Changes to an antibody Fv against a cytochrome c domain protein

The binder covered a surface of loops and helices on a cytochrome c domain-containing protein from Pseudomonadota. An acidic, glycine-rich loop ran into a short helix, near basic side chains on another helix and a loop bearing a methionine.

Target sequence: MKIFAVSRMAGMLLLGAAGACWAGEPDSQLLEKGKVLFTTEAVPACAICHALKDAGAVGEIGPDLDELKPDAERIKKVLHEGMGAMPSFADTLDEEAMDAIAAYVVHATGGGQ

Starting Fv sequence: VH: QVQLQESGPGLVKPSETLSLTCTVSGFSPSSFAVHWVRQAPGKGLEWLGVIESDDETYYNTPFTSRLTISVDTSKNQFSLKLSSVTAADTAVYYCARSKHNYFDHWGQGTLVTVSS VL: EIVLTQSPDFQSVTPKEKVTITCRASQSVDGFLHWYQQKPDQSPKLLIKHASILASGIPSRFSGSGSGTDFTLTINSLEAEDAATYYCQQLAYFPYTFGQGTKLEIK

Modelled complex:
């Protein structure tokens, strides 16, 4: 993967540019959007099938997300493709919505760590 | 305490329909999926199909024309019917509950022999 | 259909040794792979869920690892009661499938 090297040479102290590579906390608006989608607005709502303590979700059909602790890439893949009895959401959720759900689930479970 | 128990005739004649019941307790049949799995003597496990909590069924490809899985929630019973059986259908038949995308409880199994 | 190929088919092992059983999927199942133990004349019992999570009541000498297509079940110090047949299973895509099984016997 190519590093985004700002062409500010060594003297510009690329230390500020190194900070741009930090994985920051997700935006709180993104997390709230993800939580609302998870609990109510996705069709079907994720909470119907999945357990996730932060959401008050107690679904027993799909994986318990607090146990599974999936990373964002895994969440988005299954949202796009579906898996087994889990439907694809490709026709009903846009990329921003999928990003929001993934960010929320990762944040709520500590996934990807 | 979650329990599943298979029952039915141990002997079925070729070309007839194999009919089994899985009686469950300790959970609501309407809240969990139940799968059927079989194991020919000395062989491995073969997934036959599932009935989901919304009554949708999915069958393994070789069985789509012969297999019916159903549920009677008032009796806490799942049923399997496999039509036009041959000796190749001789196996121990299991029902299993899935929870969180794994089989957490299995029945004890029942042997069905297909023989003249 | 996703084919799960286990290795080895059979292994005779000495108690207290480490045992490794592999399961290879013909295409990615992500982490939706489970391991079951079946002792003679018994129903299968859940051993490892989601590739690496120990099922309730299972001794800590059992562990699992892997994702995607390559998975491993490990028994770190084999005990006599571990003589059984072990199956991997994928629940990622219909039709759901099992590996062909790995039979462990004690020397």
């Amino acid at each position: 993967m190519k590093i985004f090297a700002v062409s500010r040479m060594a003297g510009m102290l690329l230390l500020g540019a190194a900070g741009a590579c930090w994985a920051g906390e997700p935006d709180s608006q993104l997390l709230e959007k993800g939580k609302v989608l998870f609990t109510t607005e996705a069709v079907p709502a994720c909470a119907i099938c999945h357990a996730l303590k932060d959401a008050g979700a107690v679904g027993e059909i799909g994986p318990d997300l607090d146990e599974l602790k999936p990373d964002a890439e895994r969440i988005k893949k299954v949202l796009h493709e579906g898996m087994g009895a889990m439907p694809s959401f490709a026709d009903t959720l846009d990329e921003e919505a999928m990003d929001a759900i993934a960010a929320y689930v990762v944040h709520a479970t500590g996934g990807g760590q | 305490q979650v329990q599943l128990q298979e029952s039915g005739p141990g002997l079925v004649k070729p070309s007839e329909t194999l009919s089994l019941t899985c009686t469950v307790s300790g959970f609501s049949p309407s809240s969990f999926a139940v799968h059927w799995v079989r194991q020919a003597p000395g062989k491995g496990l073969e997934w036959l199909g599932v009935i989901e909590s919304d009554d949708e069924t999915y069958y393994n490809t070789p069985f789509t024309s012969r297999l019916t899985i159903s549920v009677d929630t008032s009796k806490n019973q799942f049923s399997l019917k496999l039509s036009s059986v041959t000796a190749a259908d001789t196996a121990v038949y299991y029902c299993a509950r899935s929870k969180h995308n794994y089989f957490d409880h299995w029945g004890q199994g029942t042997l069905v022999t297909v023989s003249s | 259909e996703i084919v799960l190929t286990q290795s080895p088919d059979f292994q005779s092992v000495t108690p207290k040794e480490k045992v490794t059983i592999t399961c290879r999927a013909s295409q990615s199942v992500d982490g939706f792979l489970h391991w079951y133990q079946q002792k003679p004349d018994q129903s299968p019992k859940l051993l490892i869920k989601h590739a690496s999570i120990l099922a309730s009541g299972i001794p800590s000498r059992f562990s699992g690892s892997g994702s995607g297509t390559d998975f491993t079940l490990t028994i770190n110090s084999l005990e006599a009661e571990d003589a059984a047949t072990y199956y991997c299973q994928q629940l990622a895509y219909f039709p759901y499938t099992f590996g062909q099984g790995t039979k462990l016997e004690i020397k």

Effects on binding were predicted by evaluating computed structures, and neither structures nor outcomes were measured. Binder residues are marked heavy or light and numbered sequentially along each chain; all others belong to the target.

At the start, heavy Phe32, Lys99 and His100 gathered around target Glu60. Light Lys49 formed a salt bridge with target Glu67, as did light Asp30 with target Lys77, while CDR-L3 lay against target Met83 and Gly84.

Step 1 combined heavy Phe32→Tyr and heavy Tyr102→Trp. The model suggested that they left affinity lower than before. Heavy Phe32 had rested against target Glu60, and heavy Tyr102 had grazed Glu67. Both side chains grew, but the variant could not be placed reliably, so the cause stayed unclear.

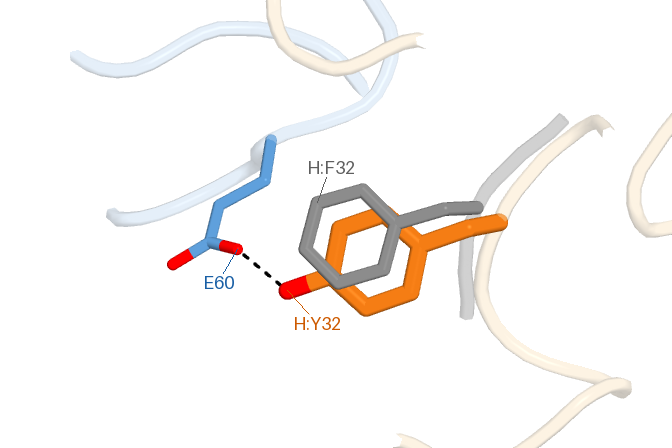
Heavy Phe32→Tyr beside target Glu60, with the old side chain gray, the new one orange and the target blue. Dashes in these pictures mark polar contacts in a single prediction; some don't hold up in repeat predictions, and the text doesn't count them.

Step 2 made heavy His100→Phe and light Asp30→Asn. Relative to the start, the predicted interaction was far weaker, with no dependable pose. Heavy His100, in CDR-H3, had hydrogen-bonded to the backbone of target Gly62, which a phenyl ring cannot do. Asparagine also lacked the charge that had paired with target Lys77. Either loss could have contributed.

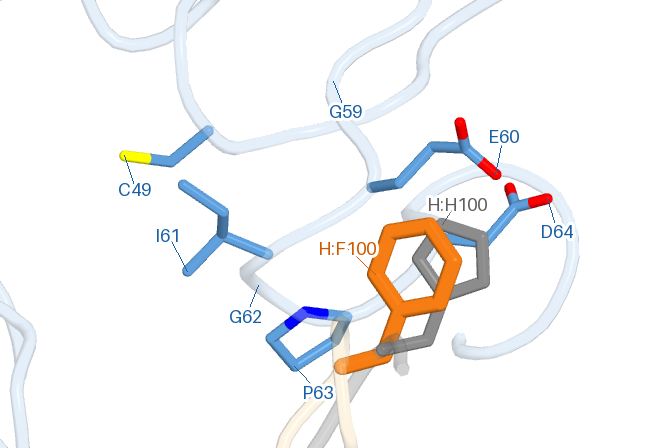
Heavy His100→Phe, laid onto the earlier pose, beside target Gly59 through Asp64.

With heavy His100→Tyr and light Ile53→Glu in step 3, affinity was expected to fall sharply. No trustworthy pose emerged. Tyrosine may have been too large for the histidine's place against target Glu60, Pro63 and Asp64, and the new acid may have repelled Glu67, where light Ile53 had rested.

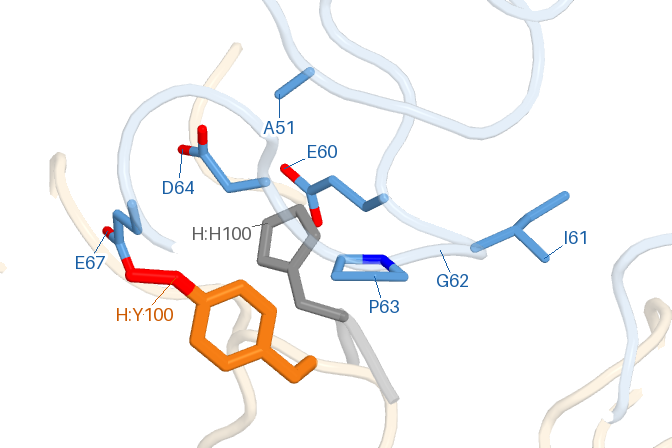
Heavy His100→Tyr with target Glu60 through Asp64 and Glu67.

Step 4 paired heavy Lys99→Ala with light Tyr96→Gln. Predicted affinity was severely compromised, and the pose was uncertain. Alanine could not keep the salt bridge to target Glu60, a plausible cause, although the light-chain ring near target Gly84 and Ala85 went too.

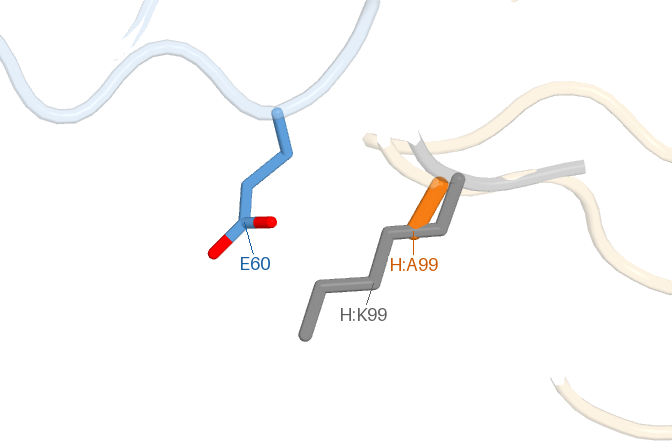
Heavy Lys99→Ala beside target Glu60.

The step 5 variant, heavy Phe32→Lys with heavy Asn101→Tyr, was expected to bind less tightly than the start. The original residues had lain against target Glu60 and Pro63, respectively. Lysine offered a complementary charge, but tyrosine may have crowded the loop; without a reliable pose this remained conjecture.

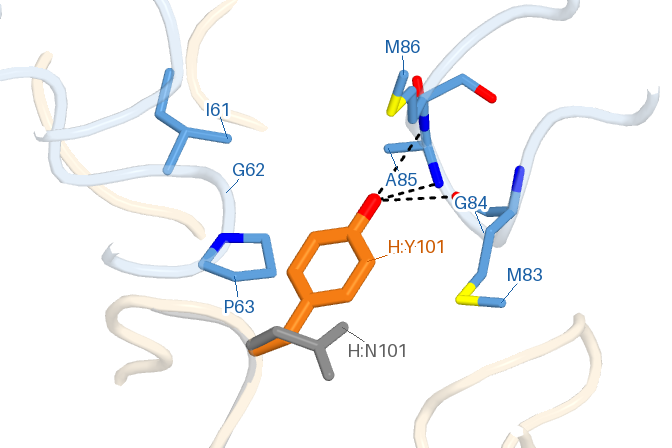
Heavy Asn101→Tyr with target Ile61 through Pro63 and Met83 through Met86.

Step 6 introduced light Ile53→Leu and light Ala92→Gly. The model suggested higher affinity, and both were carried forward. Leucine kept the contact with target Glu67. Glycine gave up packing against Met83 but retained the backbone hydrogen bond to Gly84, and light Asp30 gained a backbone hydrogen bond to target Arg74. A more flexible CDR-L3 may have helped the light chain settle, though neither change was tested alone.

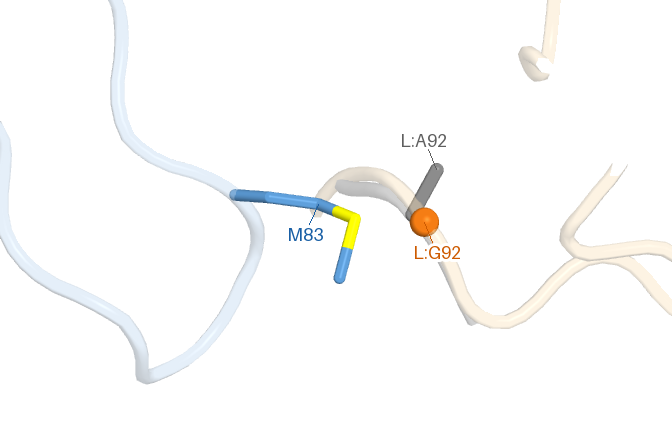
Light Ala92→Gly beside target Met83.

Step 7 brought heavy Glu52→Ile and light Phe32→Val. Relative to the best design so far, the computed interaction was stronger, and both were kept. Heavy Glu52, in CDR-H2, had touched target Ala85, whereas isoleucine met Ile61. Valine only skimmed Arg74 and Met83, where the ring had packed. Light Phe94 reached target Ala85, and heavy Lys99 lost its packing against Glu60. Replacing an acid with a hydrophobic group beside an acidic loop may have outweighed the losses.

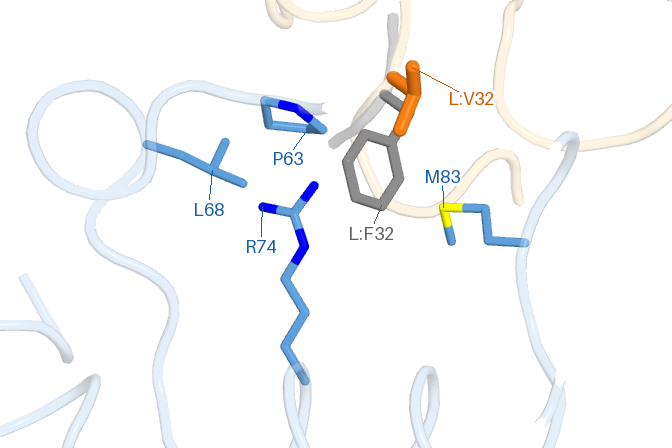
Light Phe32→Val with target Pro63, Leu68, Arg74 and Met83.

With heavy Glu56→Gln and light Val32→Phe in step 8, affinity was predicted to stay about level, and neither was adopted. Heavy position 56 remained at the fringe of target Ala85. The restored ring packed against Pro63, Leu68, Arg74 and Met83, yet these added contacts brought no evident net benefit.

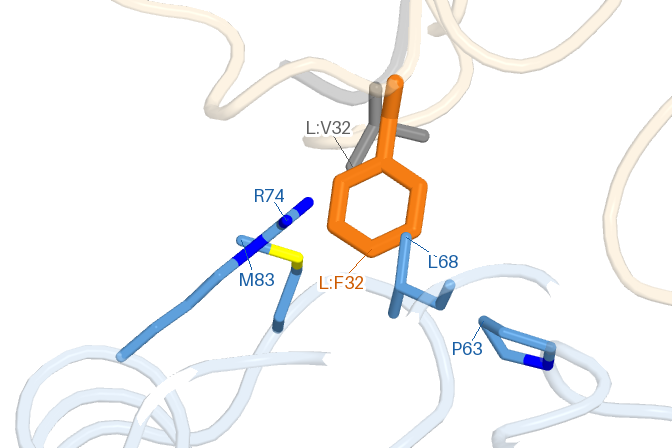
Light Val32→Phe with target Pro63, Leu68, Arg74 and Met83.

The step 9 variant, heavy His100→Arg with light Val32→Tyr, was expected to bind less tightly than the best design so far. Arginine formed salt bridges with target Glu60 and Asp64 but lost the histidine's side-chain hydrogen bonds to Glu60 and the Gly62 backbone. Tyrosine lay against Pro63, Leu68, Arg74 and Met83, while light Asp30 slipped off Met83 and light Leu53 off Glu67. Charge pairing apparently did not make up for the altered fit.

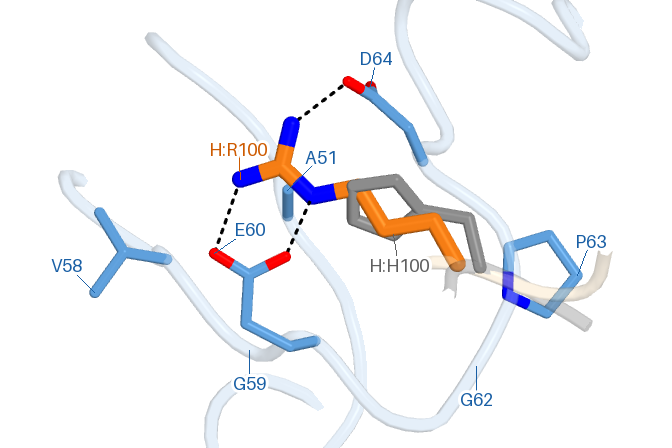
Heavy His100→Arg with target Glu60, Gly62, Pro63 and Asp64.

Step 10 made heavy Ala33→Asp and light Leu53→Ala. The model suggested much lower affinity. Aspartate, like alanine, only brushed target Ile61, and the shortened light side chain no longer reached Glu67. Heavy Ile52 also left Ile61, and light Phe94 left Ala85. Lost packing and a charge beside a hydrophobic patch were both likely costs.

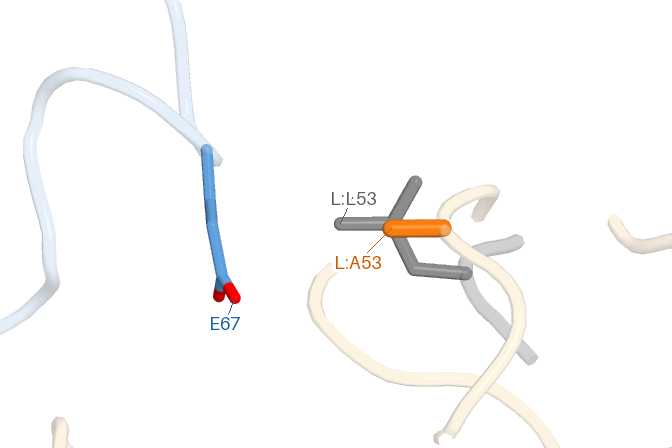
Light Leu53→Ala beside target Glu67.

Step 11 combined heavy His100→Tyr with light Tyr96→Thr. Against the best design so far, the predicted interaction was far weaker, with no credible pose. Light Tyr96 had by then packed against target Gly84, so its removal may have mattered. The echo of step 3 pointed, however, to the loss of histidine's fit along the acidic loop.

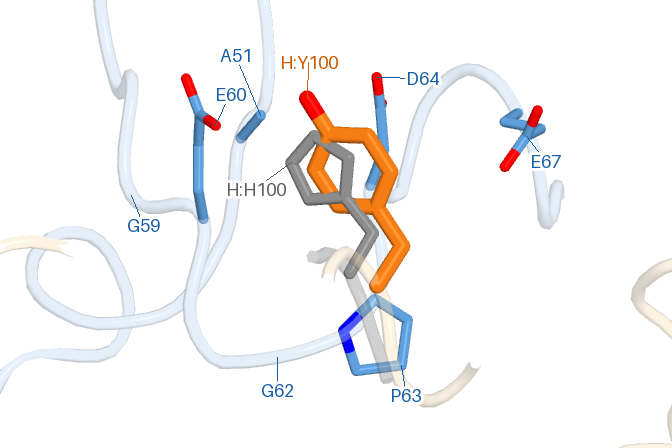
Heavy His100→Tyr with target Glu60, Gly62, Pro63, Asp64 and Glu67.

With heavy Ser31→Asn, heavy Phe32→His, heavy Ala33→Phe and light Val32→Phe in step 12, affinity was predicted to increase, and all were carried forward. In CDR-H1, heavy Asn31 stayed peripheral, heavy His32 added a hydrogen bond to its packing against target Glu60, and heavy Phe33 covered Ile61 and Ala85 as heavy Ile52 withdrew from Ile61. Heavy Lys99 regained its packing against Glu60, while heavy His100 and Asn101 gained hydrogen bonds to the target backbone at Asp64 and Ile61, respectively. Light Phe32 made the same contacts as in step 8, which hinted that the gain came from the heavy changes, though none was isolated.

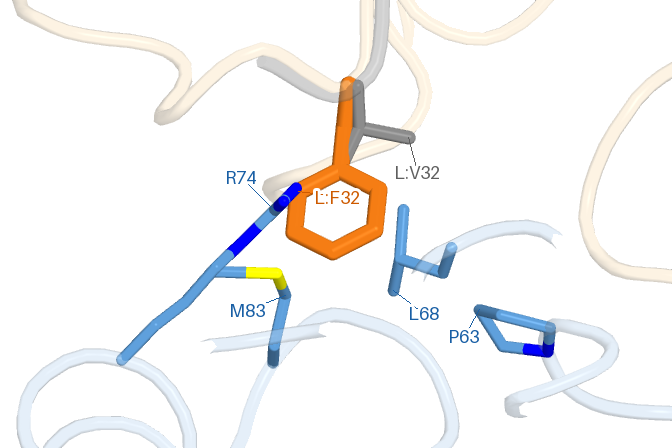
Light Val32→Phe beside target Pro63, Leu68, Arg74 and Met83.

Step 13 paired heavy Tyr102→Val with light Lys49→Asp. Predicted affinity was compromised. The framework lysine's salt bridge with target Glu67 gave way to neighboring negative charges, which probably repelled. Valine lost the tyrosine's faint contact with Glu67, and light Asp30 and Phe32 lost contacts with Arg74.

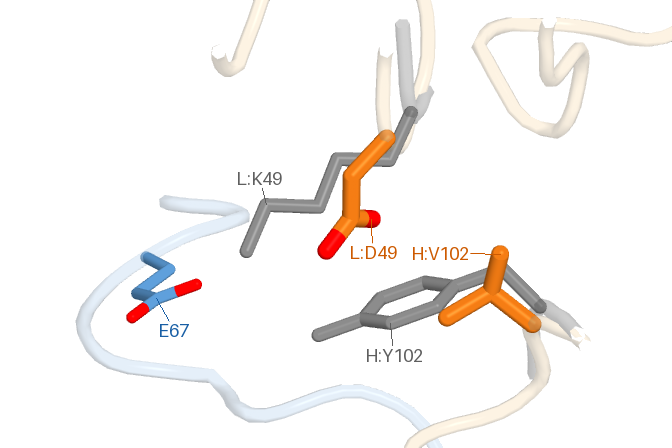
Light Lys49→Asp and heavy Tyr102→Val around target Glu67.

The step 14 variant carried heavy Asn31→Glu, heavy His100→Arg, heavy Asn101→Gln and light Gly31→Glu. It was expected to bind far less tightly than the best design so far. Arginine again paired with target Glu60 and Asp64, light Glu31 paired with Arg74, and heavy Glu31 hardly met the target. However, hydrogen bonds to the target backbone at Ile61, Gly62 and Asp64 disappeared, as did the links from light Asp30 to Arg74 and Lys77. The new salt bridges seemed a poor exchange.

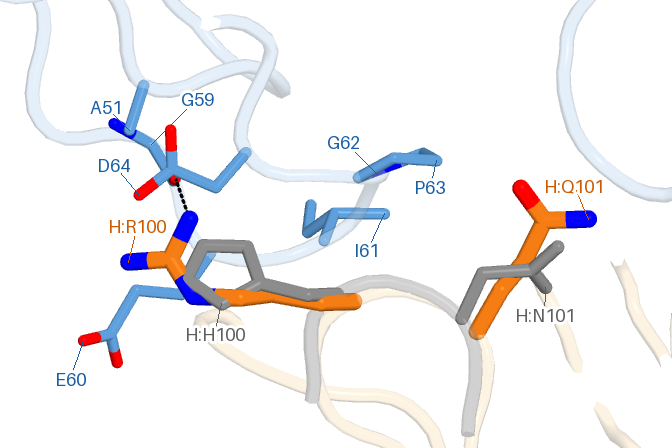
Heavy His100→Arg and heavy Asn101→Gln along target Gly59 through Asp64.

Step 15 made light Asp30→Asn and light Phe32→Tyr. The model left affinity about where it was, and neither was kept. Asparagine retained the backbone hydrogen bond to target Arg74 but lost Lys77 and Met83; tyrosine held Arg74 and Met83 but not Pro63 or Leu68. The Lys77 salt bridge thus looked dispensable, making heavy His100→Phe the likelier cause of the drop in step 2.

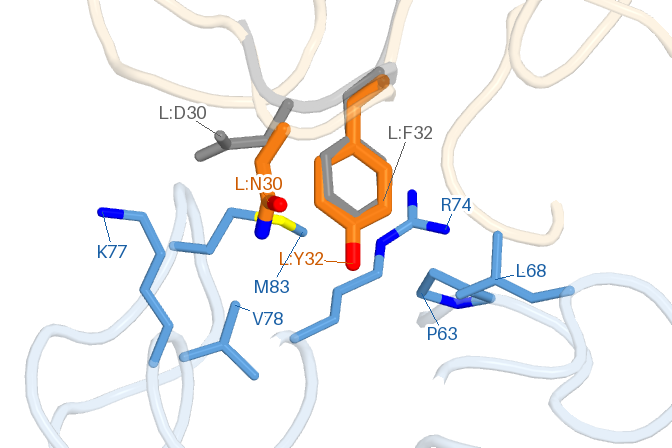
Light Phe32→Tyr and light Asp30→Asn with target Pro63, Leu68, Arg74, Lys77 and Met83.

Step 16 combined light Phe32→Tyr with light Tyr96→Phe. The computed interaction was neither clearly stronger nor weaker, so the best design so far stood. Light Phe96 still rested on target Gly84, suggesting that the hydroxyl was unnecessary. Light Tyr32 again missed Pro63 and Leu68, and light Asp30 and Phe94 shed contacts without apparent cost.

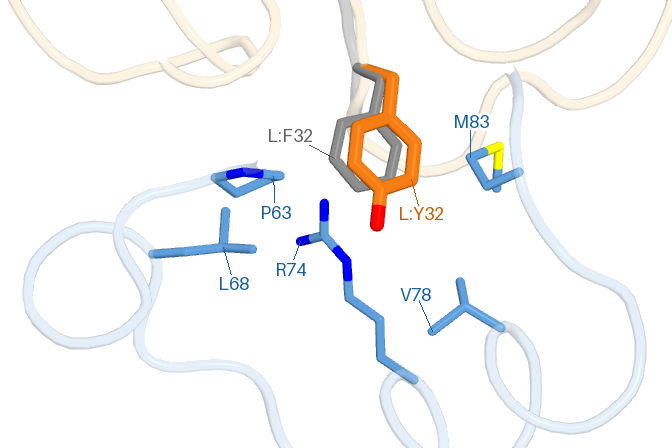
Light Phe32→Tyr with target Pro63, Leu68, Arg74, Val78 and Met83.

With heavy His32→Arg and heavy Tyr102→Asn in step 17, affinity was expected to decrease greatly. Arginine replaced the hydrogen bond to target Glu60 with a salt bridge, and asparagine made no lasting contact. Heavy His100 lost its bond to the Asp64 backbone, and light Asp30 its bond to Arg74. The longer arginine or the missing ring may have disturbed nearby loops, but the contacts did not fully explain so large a fall.

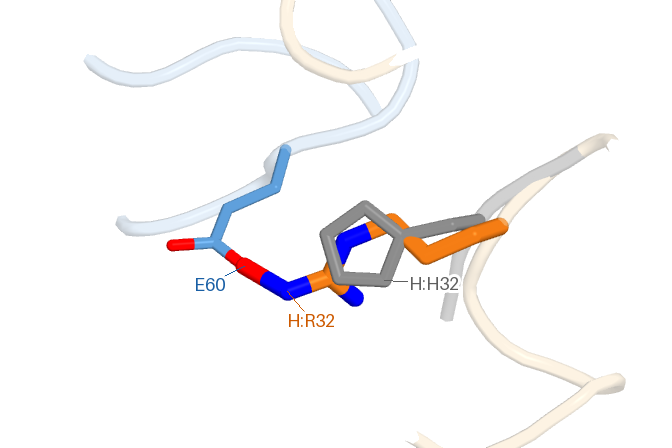
Heavy His32→Arg beside target Glu60.

The best design overall came from step 12. It carried heavy Ser31→Asn, Phe32→His, Ala33→Phe and Glu52→Ile, with light Ile53→Leu and Ala92→Gly; light position 32 had returned to phenylalanine. It was predicted to bind far better than the start, with moderate confidence in the modelled interface.

Final Fv sequence: VH: QVQLQESGPGLVKPSETLSLTCTVSGFSPSNHFVHWVRQAPGKGLEWLGVIISDDETYYNTPFTSRLTISVDTSKNQFSLKLSSVTAADTAVYYCARSKHNYFDHWGQGTLVTVSS VL: EIVLTQSPDFQSVTPKEKVTITCRASQSVDGFLHWYQQKPDQSPKLLIKHASLLASGIPSRFSGSGSGTDFTLTINSLEAEDAATYYCQQLGYFPYTFGQGTKLEIK

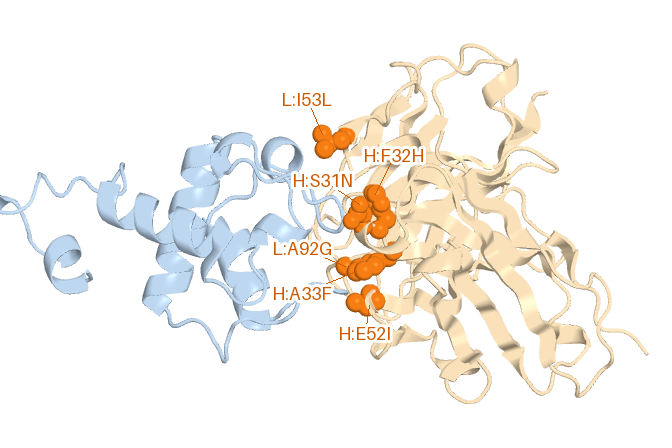
The whole final complex, with the target pale blue, the binder pale orange and side chains that differ from the start as orange spheres.

The predictions favored a close, hydrogen-bonded fit to the target loop from Glu60 to Asp64, carried by heavy His100 and Asn101, with heavy Lys99 and His32 at Glu60. Around it they favored a hydrophobic side chain from heavy position 33 or 52 on target Ile61, a positive light Lys49 and an aliphatic light Leu53 at Glu67, and a small light Gly92 among aromatic residues over Met83 to Ala85. Light positions 30 and 32 were more tolerant.

They disfavored every variant that put phenylalanine, tyrosine or arginine at heavy position 100, placed acids near target Ile61 or Glu67, or replaced heavy Tyr102, although each such change came with others. New salt bridges did not improve predicted binding when hydrogen bonds to the target backbone were lost along the way.